# Interface substitutions in a nanobody designed against a Raineyella MarR-family regulator

The starting design was a 114-residue nanobody set against a largely helical surface of a MarR-family DNA-binding transcriptional regulator from Raineyella. All structures and binding outcomes described here were computed, not measured.

Target sequence: MIEQQSRPIGYWAKHLDTLINRAFEQALQDDDVTRRQWQVLSTLSWGGRSAESLHETLDAFRCDEGDSLDAAIKALEQRGWLVARDGILALTTAGETACEDLRQDVDKVRADMSRGISPEDFRIAVDTLQAMCDNLSPAHKD

Starting nanobody: DVQLQESGGGLVQAGGSLRLSCAASGSSLHILDVGWWRQAPGKEREFVARIEIFGFELLADSVKGRFTISIDSAENTLALQMNRLKPEDTAVYYCFARGTRSYWGQGTQVTVSS

Predicted complex (target, then binder):
Amino acid sequence: MIEQQSRPIGYWAKHLDTLINRAFEQALQDDDVTRRQWQVLSTLSWGGRSAESLHETLDAFRCDEGDSLDAAIKALEQRGWLVARDGILALTTAGETACEDLRQDVDKVRADMSRGISPEDFRIAVDTLQAMCDNLSPAHKD
Amino acid sequence: DVQLQESGGGLVQAGGSLRLSCAASGSSLHILDVGWWRQAPGKEREFVARIEIFGFELLADSVKGRFTISIDSAENTLALQMNRLKPEDTAVYYCFARGTRSYWGQGTQVTVSS
Repeated sequence: MIEQQSRPIGYWAKHLDTLINRAFEQALQDDDVTRRQWQVLSTLSWGGRSAESLHETLDAFRCDEGDSLDAAIKALEQRGWLVARDGILALTTAGETACEDLRQDVDKVRADMSRGISPEDFRIAVDTLQAMCDNLSPAHKD
Repeated sequence: DVQLQESGGGLVQAGGSLRLSCAASGSSLHILDVGWWRQAPGKEREFVARIEIFGFELLADSVKGRFTISIDSAENTLALQMNRLKPEDTAVYYCFARGTRSYWGQGTQVTVSS
């Protein structure tokens, strides 16, 4: 058995982020849904919102590459997955079903990532990563 | 299996604050999608706030700026800090978690008097 080479924390942080993003994007591609479209679906699955509120919420998650939020809304409307009524955007029944199907694929990614990891070990890992981020934050000095 | 138990509900005057807690066992809340829903008498269950493992915090428009959702890592509890409460916030509040399946708590009553 070849001994596993130890790698530094920066390698693992970047590698894990890459693998999570890849797995998530693959789940979306199975249903021909863009990342921007998923952001809209996921947000509206928790309840209808004005277009203004949706923009305010999702502009904080801006990806420099991808379709615009307006283009994503239009595409989902054309698919019959959302409607606009009285200034409120909301999912249709078909949109809710599509969102749940996609969320089930996300459930598989979660399960795969956490397999063989105890709840306590996972908690410790998250807490440690958060502490490292806090230590490096310019606005946070303990 | 995950089990959820809410606490912290009660009676409060309008403008007041309450802090709800949801103790989880069987899994770390950090690996789950977690949130709060509420249901007023005669109304459909309504989304309040959530934290998703591959996403970020989201609050319902009706509570944005007044409520804060968080995880207490040491206690493995999901918290909902509710400030500037209004009579319209009166409801049974349910803790929710999703892993390989969905889990719900039993609910805790919040009553906001005028």

Numbering is sequential along each chain, without an antibody scheme. Binder His30 and Ile31 in CDR1 lay against target Phe122, while CDR2 placed Phe54 on a hydrophobic patch including target Ile20, Phe24 and Val106. Binder Trp37, Phe47, Arg50 and Leu58 gathered around target Trp46, and binder Asp33 paired with target Arg110. Each mutant carried two binder substitutions made in the parent sequence, meaning the best design at that point.

## CDR1 and the central CDR2 loop

Isoleucine in place of Leu32, with glycine in place of Phe56, greatly decreased predicted affinity. Leu32 had grazed target Arg110, and Phe56 had rested on target Phe61. No reliable pose emerged, so a cost from removing the ring could only be inferred.

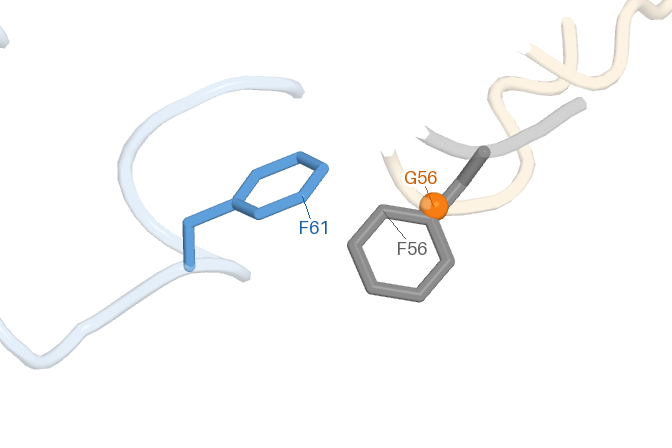
Glycine in place of Phe56 near target Phe61, with the old side chain gray, the new residue orange and target residues blue. Each close-up shows one of several predicted models, with close polar atoms joined by dashes; a bond that most other predictions lack is treated as absent in the text.

With aspartate in place of Ile31 and tyrosine in place of Phe56, the parent sequence remained by far the better predicted binder. Ile31 had contacted target Arg110, Ser114 and Phe122. This mutant could not be placed confidently either; burying a carboxylate beside that aromatic ring may have been unfavorable.

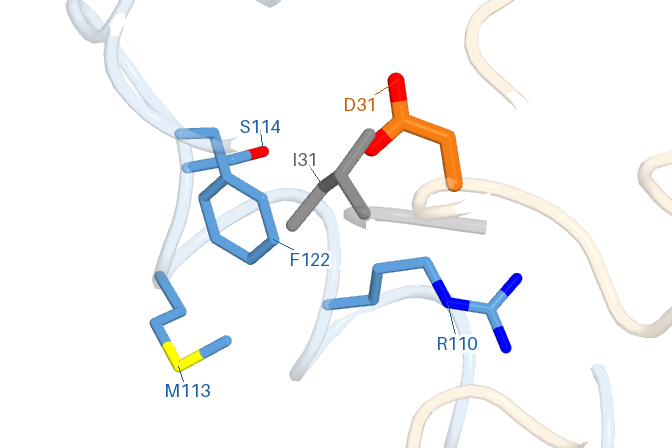
Aspartate in place of Ile31, with target Arg110, Ser114 and Phe122.

Given methionine in place of Ile31 and phenylalanine in place of Ile53, binding was expected to increase. Met31 lay against target Pro119 and Phe122 but lacked the earlier backbone hydrogen bond to target Arg110. Phe53 kept isoleucine's contact with that arginine and added target Met113 and Phe122, suggesting fuller hydrophobic coverage. Both substitutions were carried forward.

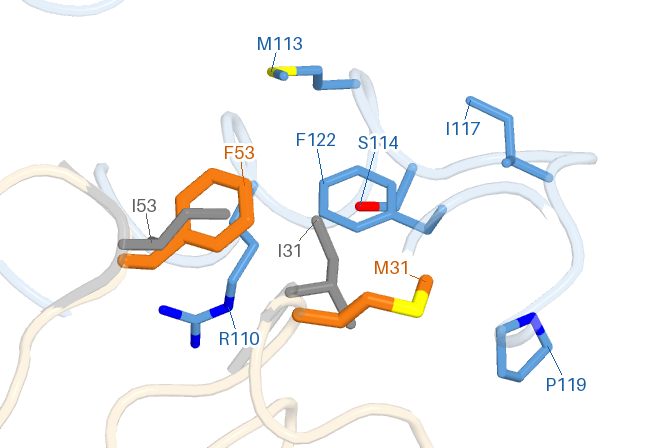
Methionine in place of Ile31 and phenylalanine in place of Ile53, with target Arg110, Met113, Pro119 and Phe122.

When glutamate was put in place of Phe53 and asparagine in place of Gly99, recognition was predicted to deteriorate sharply. The Gly99 backbone had hydrogen-bonded to target Arg110. The mutant's pose was uncertain, but a charge plausibly suited the nonpolar surroundings of Phe53 poorly.

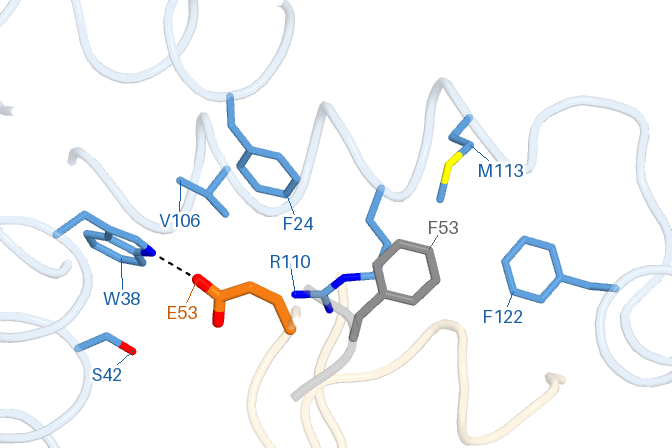
Glutamate in place of Phe53, with target Arg110, Met113 and Phe122.

## The CDR2 flank and CDR3

With glutamate in place of Leu58 and leucine in place of Gly99, modelled engagement was enhanced. Binder Leu58 had touched target Thr43, Trp46 and Thr57; Glu58 formed a salt bridge with target Arg49 and a hydrogen bond with target Thr57, apparently suiting this polar edge. Leu99 traded glycine's hydrogen bond for packing against target Arg110, to which the binder's Met31 backbone now bonded. Both substitutions entered the parent sequence.

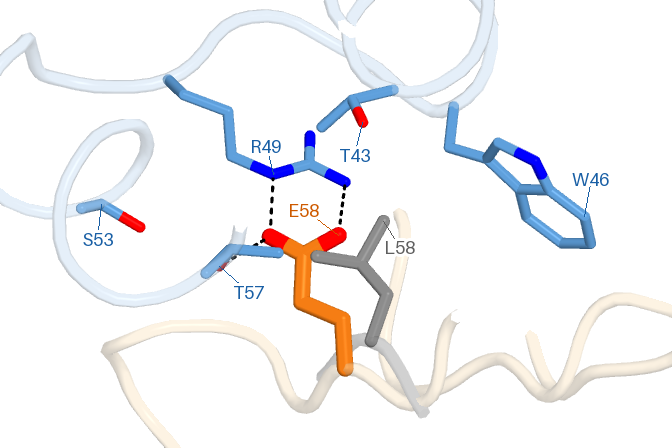
Glutamate in place of binder Leu58, with target Thr43, Trp46, Arg49 and Thr57.

The complex bearing valine in place of Gly55 and tyrosine in place of Phe56 was predicted to be looser. Valine, like glycine, only brushed target Phe61. Tyr56 still met that ring but lost the contacts with target Gln39 and Leu58, perhaps because its hydroxyl or the neighboring valine shifted the loop.

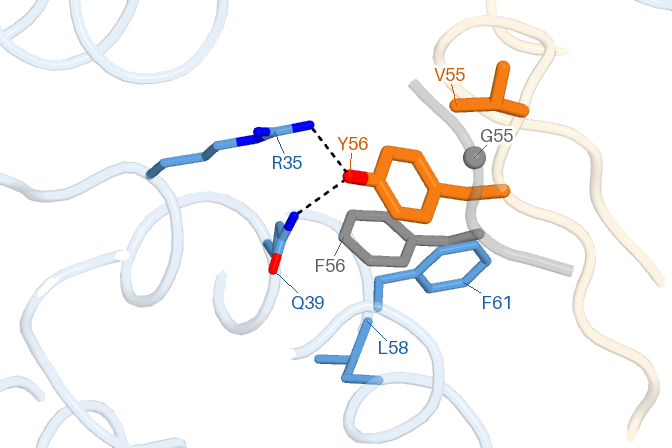
Valine in place of Gly55 and tyrosine in place of Phe56, with target Gln39, Leu58 and Phe61.

Serine in place of Arg98, with isoleucine in place of Leu99, markedly lowered computed affinity. Arg98 had lain along target Trp46 and Arg103 despite the latter's like charge, whereas serine merely grazed target Arg110. Ile99 retained leucine's contact there, making the shortened residue 98 the likelier cause.

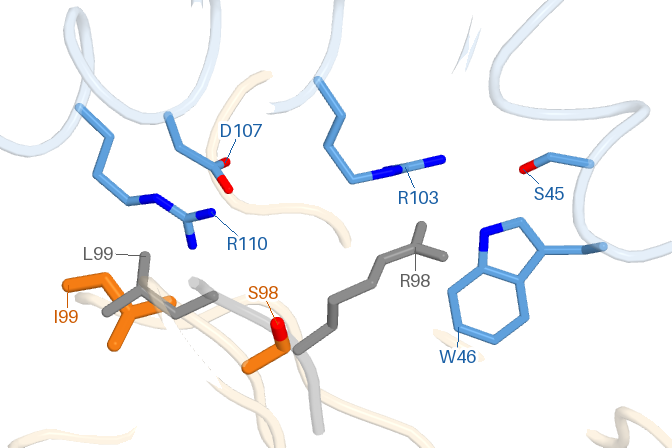
Serine in place of Arg98 and isoleucine in place of Leu99, with target Trp46, Arg103 and Arg110.

## The CDR1 margin and surrounding loops

With tyrosine in place of Leu32 and lysine in place of Glu57, the parent sequence stayed the better predicted binder. Position 32 still only skimmed target Arg110, and position 57 made no lasting contact before or after, so direct contacts did not explain the result. Elsewhere, binder Phe53 lost target Phe122 and binder Phe54 lost target Val106.

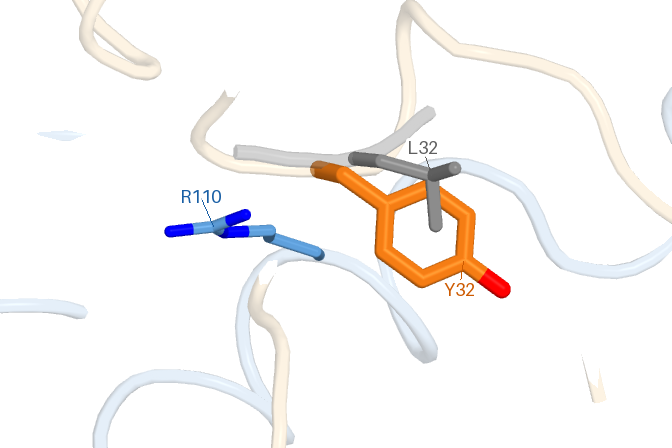
Tyrosine in place of Leu32, beside target Arg110.

Given asparagine in place of Leu32 and isoleucine in place of Phe54, binding was expected to fall steeply. Position 32 remained peripheral. Phe54 had spanned target Ile20, Phe24, Val106, Val109 and Arg110, of which isoleucine reached only Phe24. Hydrophobicity without the ring's reach appeared insufficient.

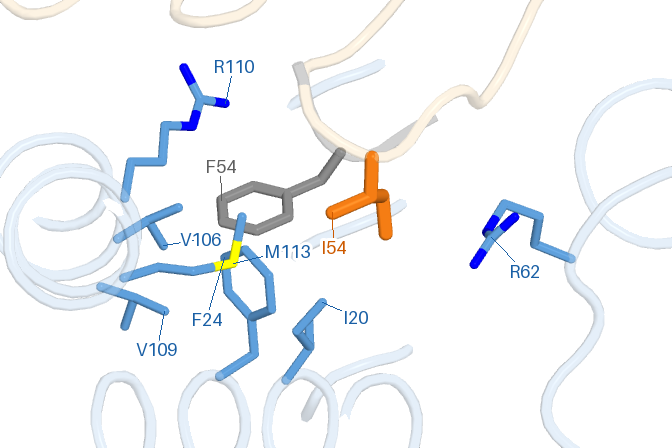
Isoleucine in place of Phe54, with target Ile20, Phe24, Val106 and Val109.

When valine was put in place of Leu32 and isoleucine in place of Phe96, predicted recognition deteriorated. Valine stayed marginal, while Ile96 gave up the aromatic contact with target Trp46. New hydrogen bonds from binder Trp37 and Arg98 to the target backbone seemingly did not compensate.

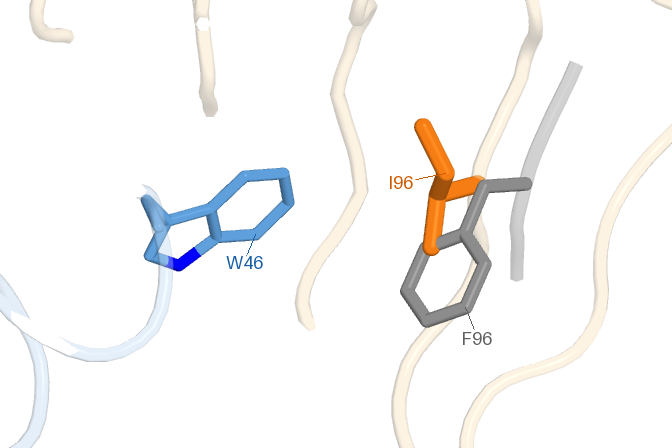
Isoleucine in place of Phe96, beside target Trp46.

With tyrosine in place of Leu32 and serine in place of Arg98, modelled engagement was severely impaired. Tyr32 added no contact, and serine again forfeited the packing against target Trp46 and Arg103. The earlier Tyr32 mutant had suffered less, which further implicated the loss of Arg98.

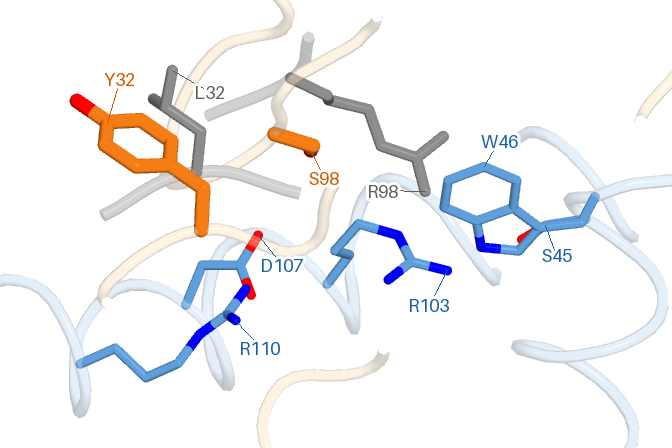
Tyrosine in place of Leu32 and serine in place of Arg98, with target Trp46, Arg103 and Arg110.

## Around target Phe61 and Trp46

The complex bearing leucine in place of Gly35 and tyrosine in place of Gly55 was computed to be looser. Leu35 packed against target Trp46 and Tyr55 against target Phe61, which the glycines had scarcely reached. These gains did not explain the outcome; lost backbone freedom may have contributed.

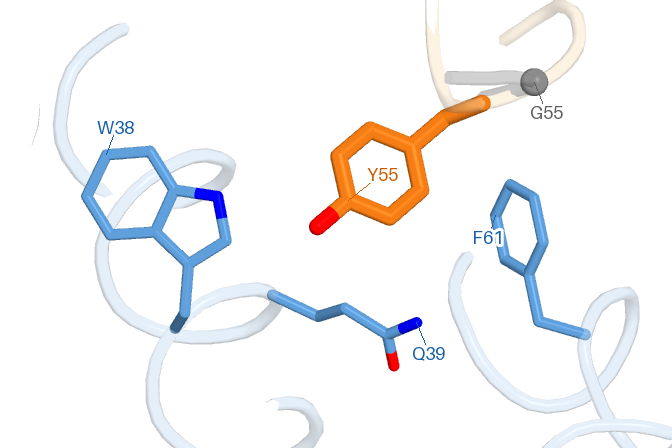
Tyrosine in place of Gly55, with target Trp38, Gln39 and Phe61.

Leucine in place of His30, with proline in place of Phe56, increased predicted affinity. Leu30 kept target Arg123 and Val126 but released Phe122. Pro56 kept target Phe61 and exchanged target Gln39 and Leu58 for Thr57. Contacts alone offered little explanation, although proline may have stiffened CDR2 in a suitable shape. Both substitutions were retained.

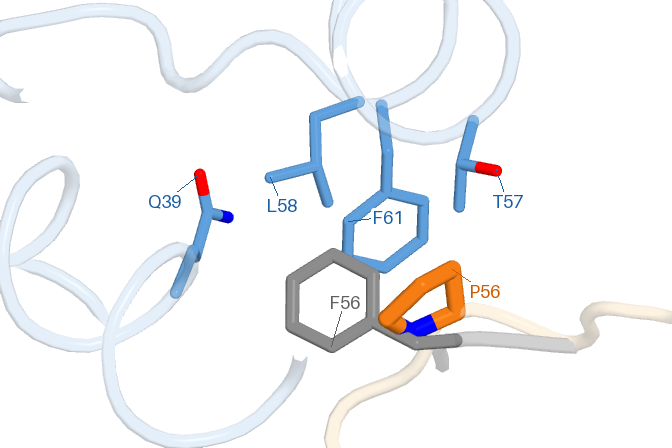
Proline in place of Phe56, with target Gln39, Thr57, Leu58 and Phe61.

With isoleucine in place of Pro56 and tryptophan in place of Phe96, the parent sequence was predicted to bind far better than the mutant. Ile56 left target Thr57 and recovered target Gln39 and Leu58, and Trp96 still met target Trp46. Binder Met31, however, lost its backbone bond to target Arg110, suggesting that the bulkier pair disturbed the overall seating.

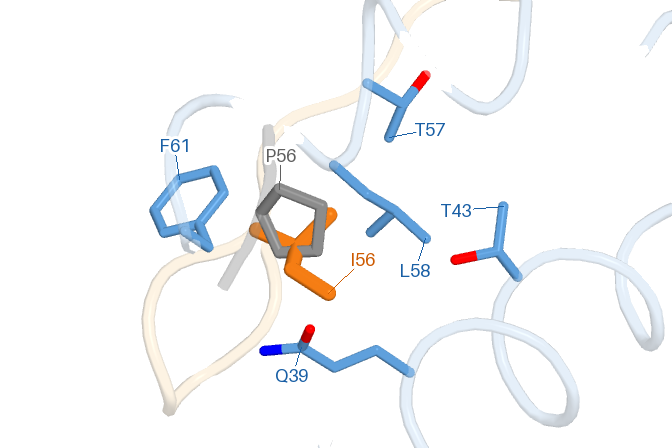
Isoleucine in place of Pro56, with target Gln39, Thr57, Leu58 and Phe61.

## The hydrophobic patch and polar contacts of CDR2

Given histidine in place of Phe54 and leucine in place of Phe96, binding was expected to decrease. Leu96 preserved contact with target Trp46. His54 kept target Ile20 and Phe24 but lost Val106, Val109, Arg110 and Met113, consistent with a smaller, polar ring covering the patch poorly.

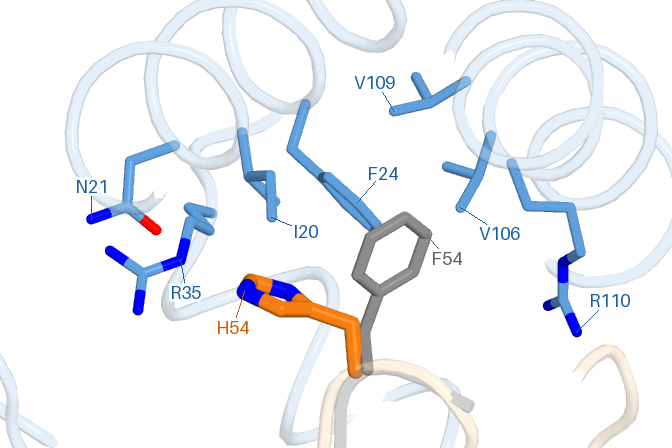
Histidine in place of Phe54, with target Ile20, Phe24, Val106 and Val109.

When lysine was put in place of Glu52 and tryptophan in place of Arg98, recognition was predicted to worsen greatly. Glu52 had hydrogen-bonded to target Ser42 and Trp46; lysine bonded to target Thr43 instead. Trp98 gained bonds to target Asp107 and Arg110 but left target Ser45 and Trp46. Both substitutions thus withdrew from the target tryptophan, a plausible cause.

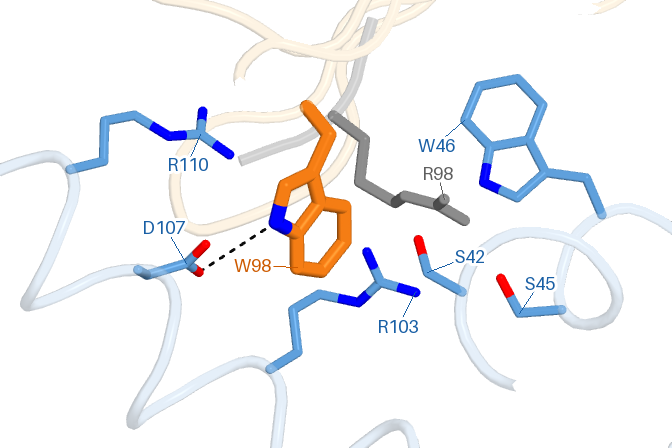
Tryptophan in place of Arg98, with target Ser45, Trp46, Arg103, Asp107 and Arg110.

With tyrosine in place of Glu58 and isoleucine in place of Phe96, computed engagement was strongly impaired. Tyr58 hydrogen-bonded to target Thr43 but surrendered the salt bridge with target Arg49, and Ile96 again missed target Trp46. Binder Asp61 took over the salt bridge, apparently without offsetting these losses.

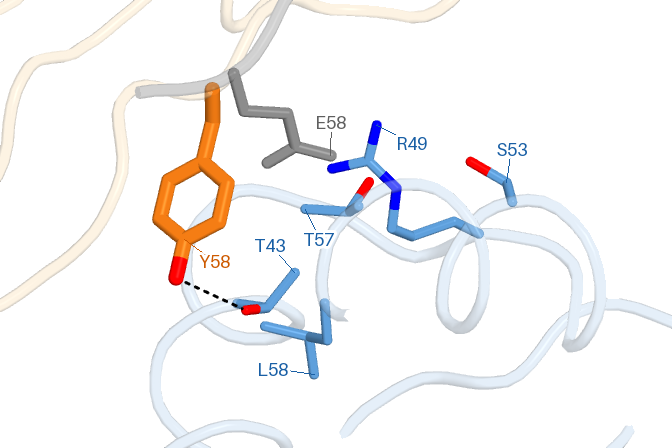
Tyrosine in place of Glu58, with target Thr43, Arg49 and Thr57.

## The interface as a whole

The best design carried Leu30, Met31, Phe53, Pro56, Glu58 and Leu99. Its interface was modelled confidently, and it was predicted to bind far better than the starting design.

Final nanobody: DVQLQESGGGLVQAGGSLRLSCAASGSSLLMLDVGWWRQAPGKEREFVARIEFFGPEELADSVKGRFTISIDSAENTLALQMNRLKPEDTAVYYCFARLTRSYWGQGTQVTVSS

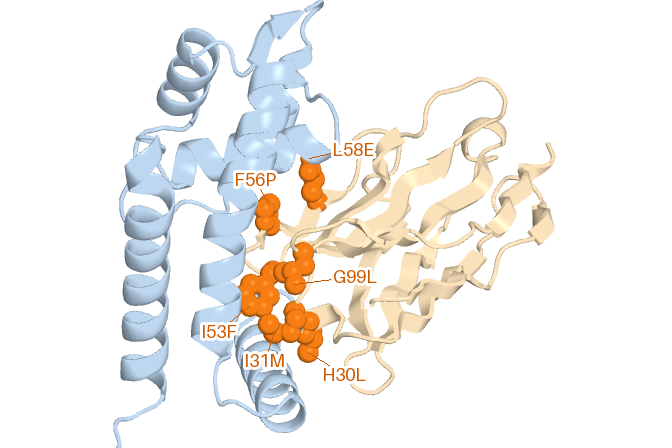
The final complex, with the target pale blue, the binder pale orange and side chains differing from the start as orange spheres.

Because substitutions came in pairs, preferences at single positions remained inferences. The predictions favored phenylalanines at binder positions 53 and 54, covering the nonpolar surface around target Phe24, Met113 and Phe122, supported by hydrophobic Leu30, Met31 and Leu99. Around target Trp46, they favored the binder's aromatic Phe96, long Arg98 and hydrogen-bonding Glu52. On the CDR2 flank, they favored proline at 56 and an acidic residue at 58, facing target Arg49.

The predictions disfavored mutants with acidic residues at binder positions 31 or 53, smaller side chains at 54, replacements of Glu52, Phe96 or Arg98, or added bulk at Gly35 and Gly55. No mutant altering binder Leu32 improved predicted binding, and additional contacts alone were an unreliable guide.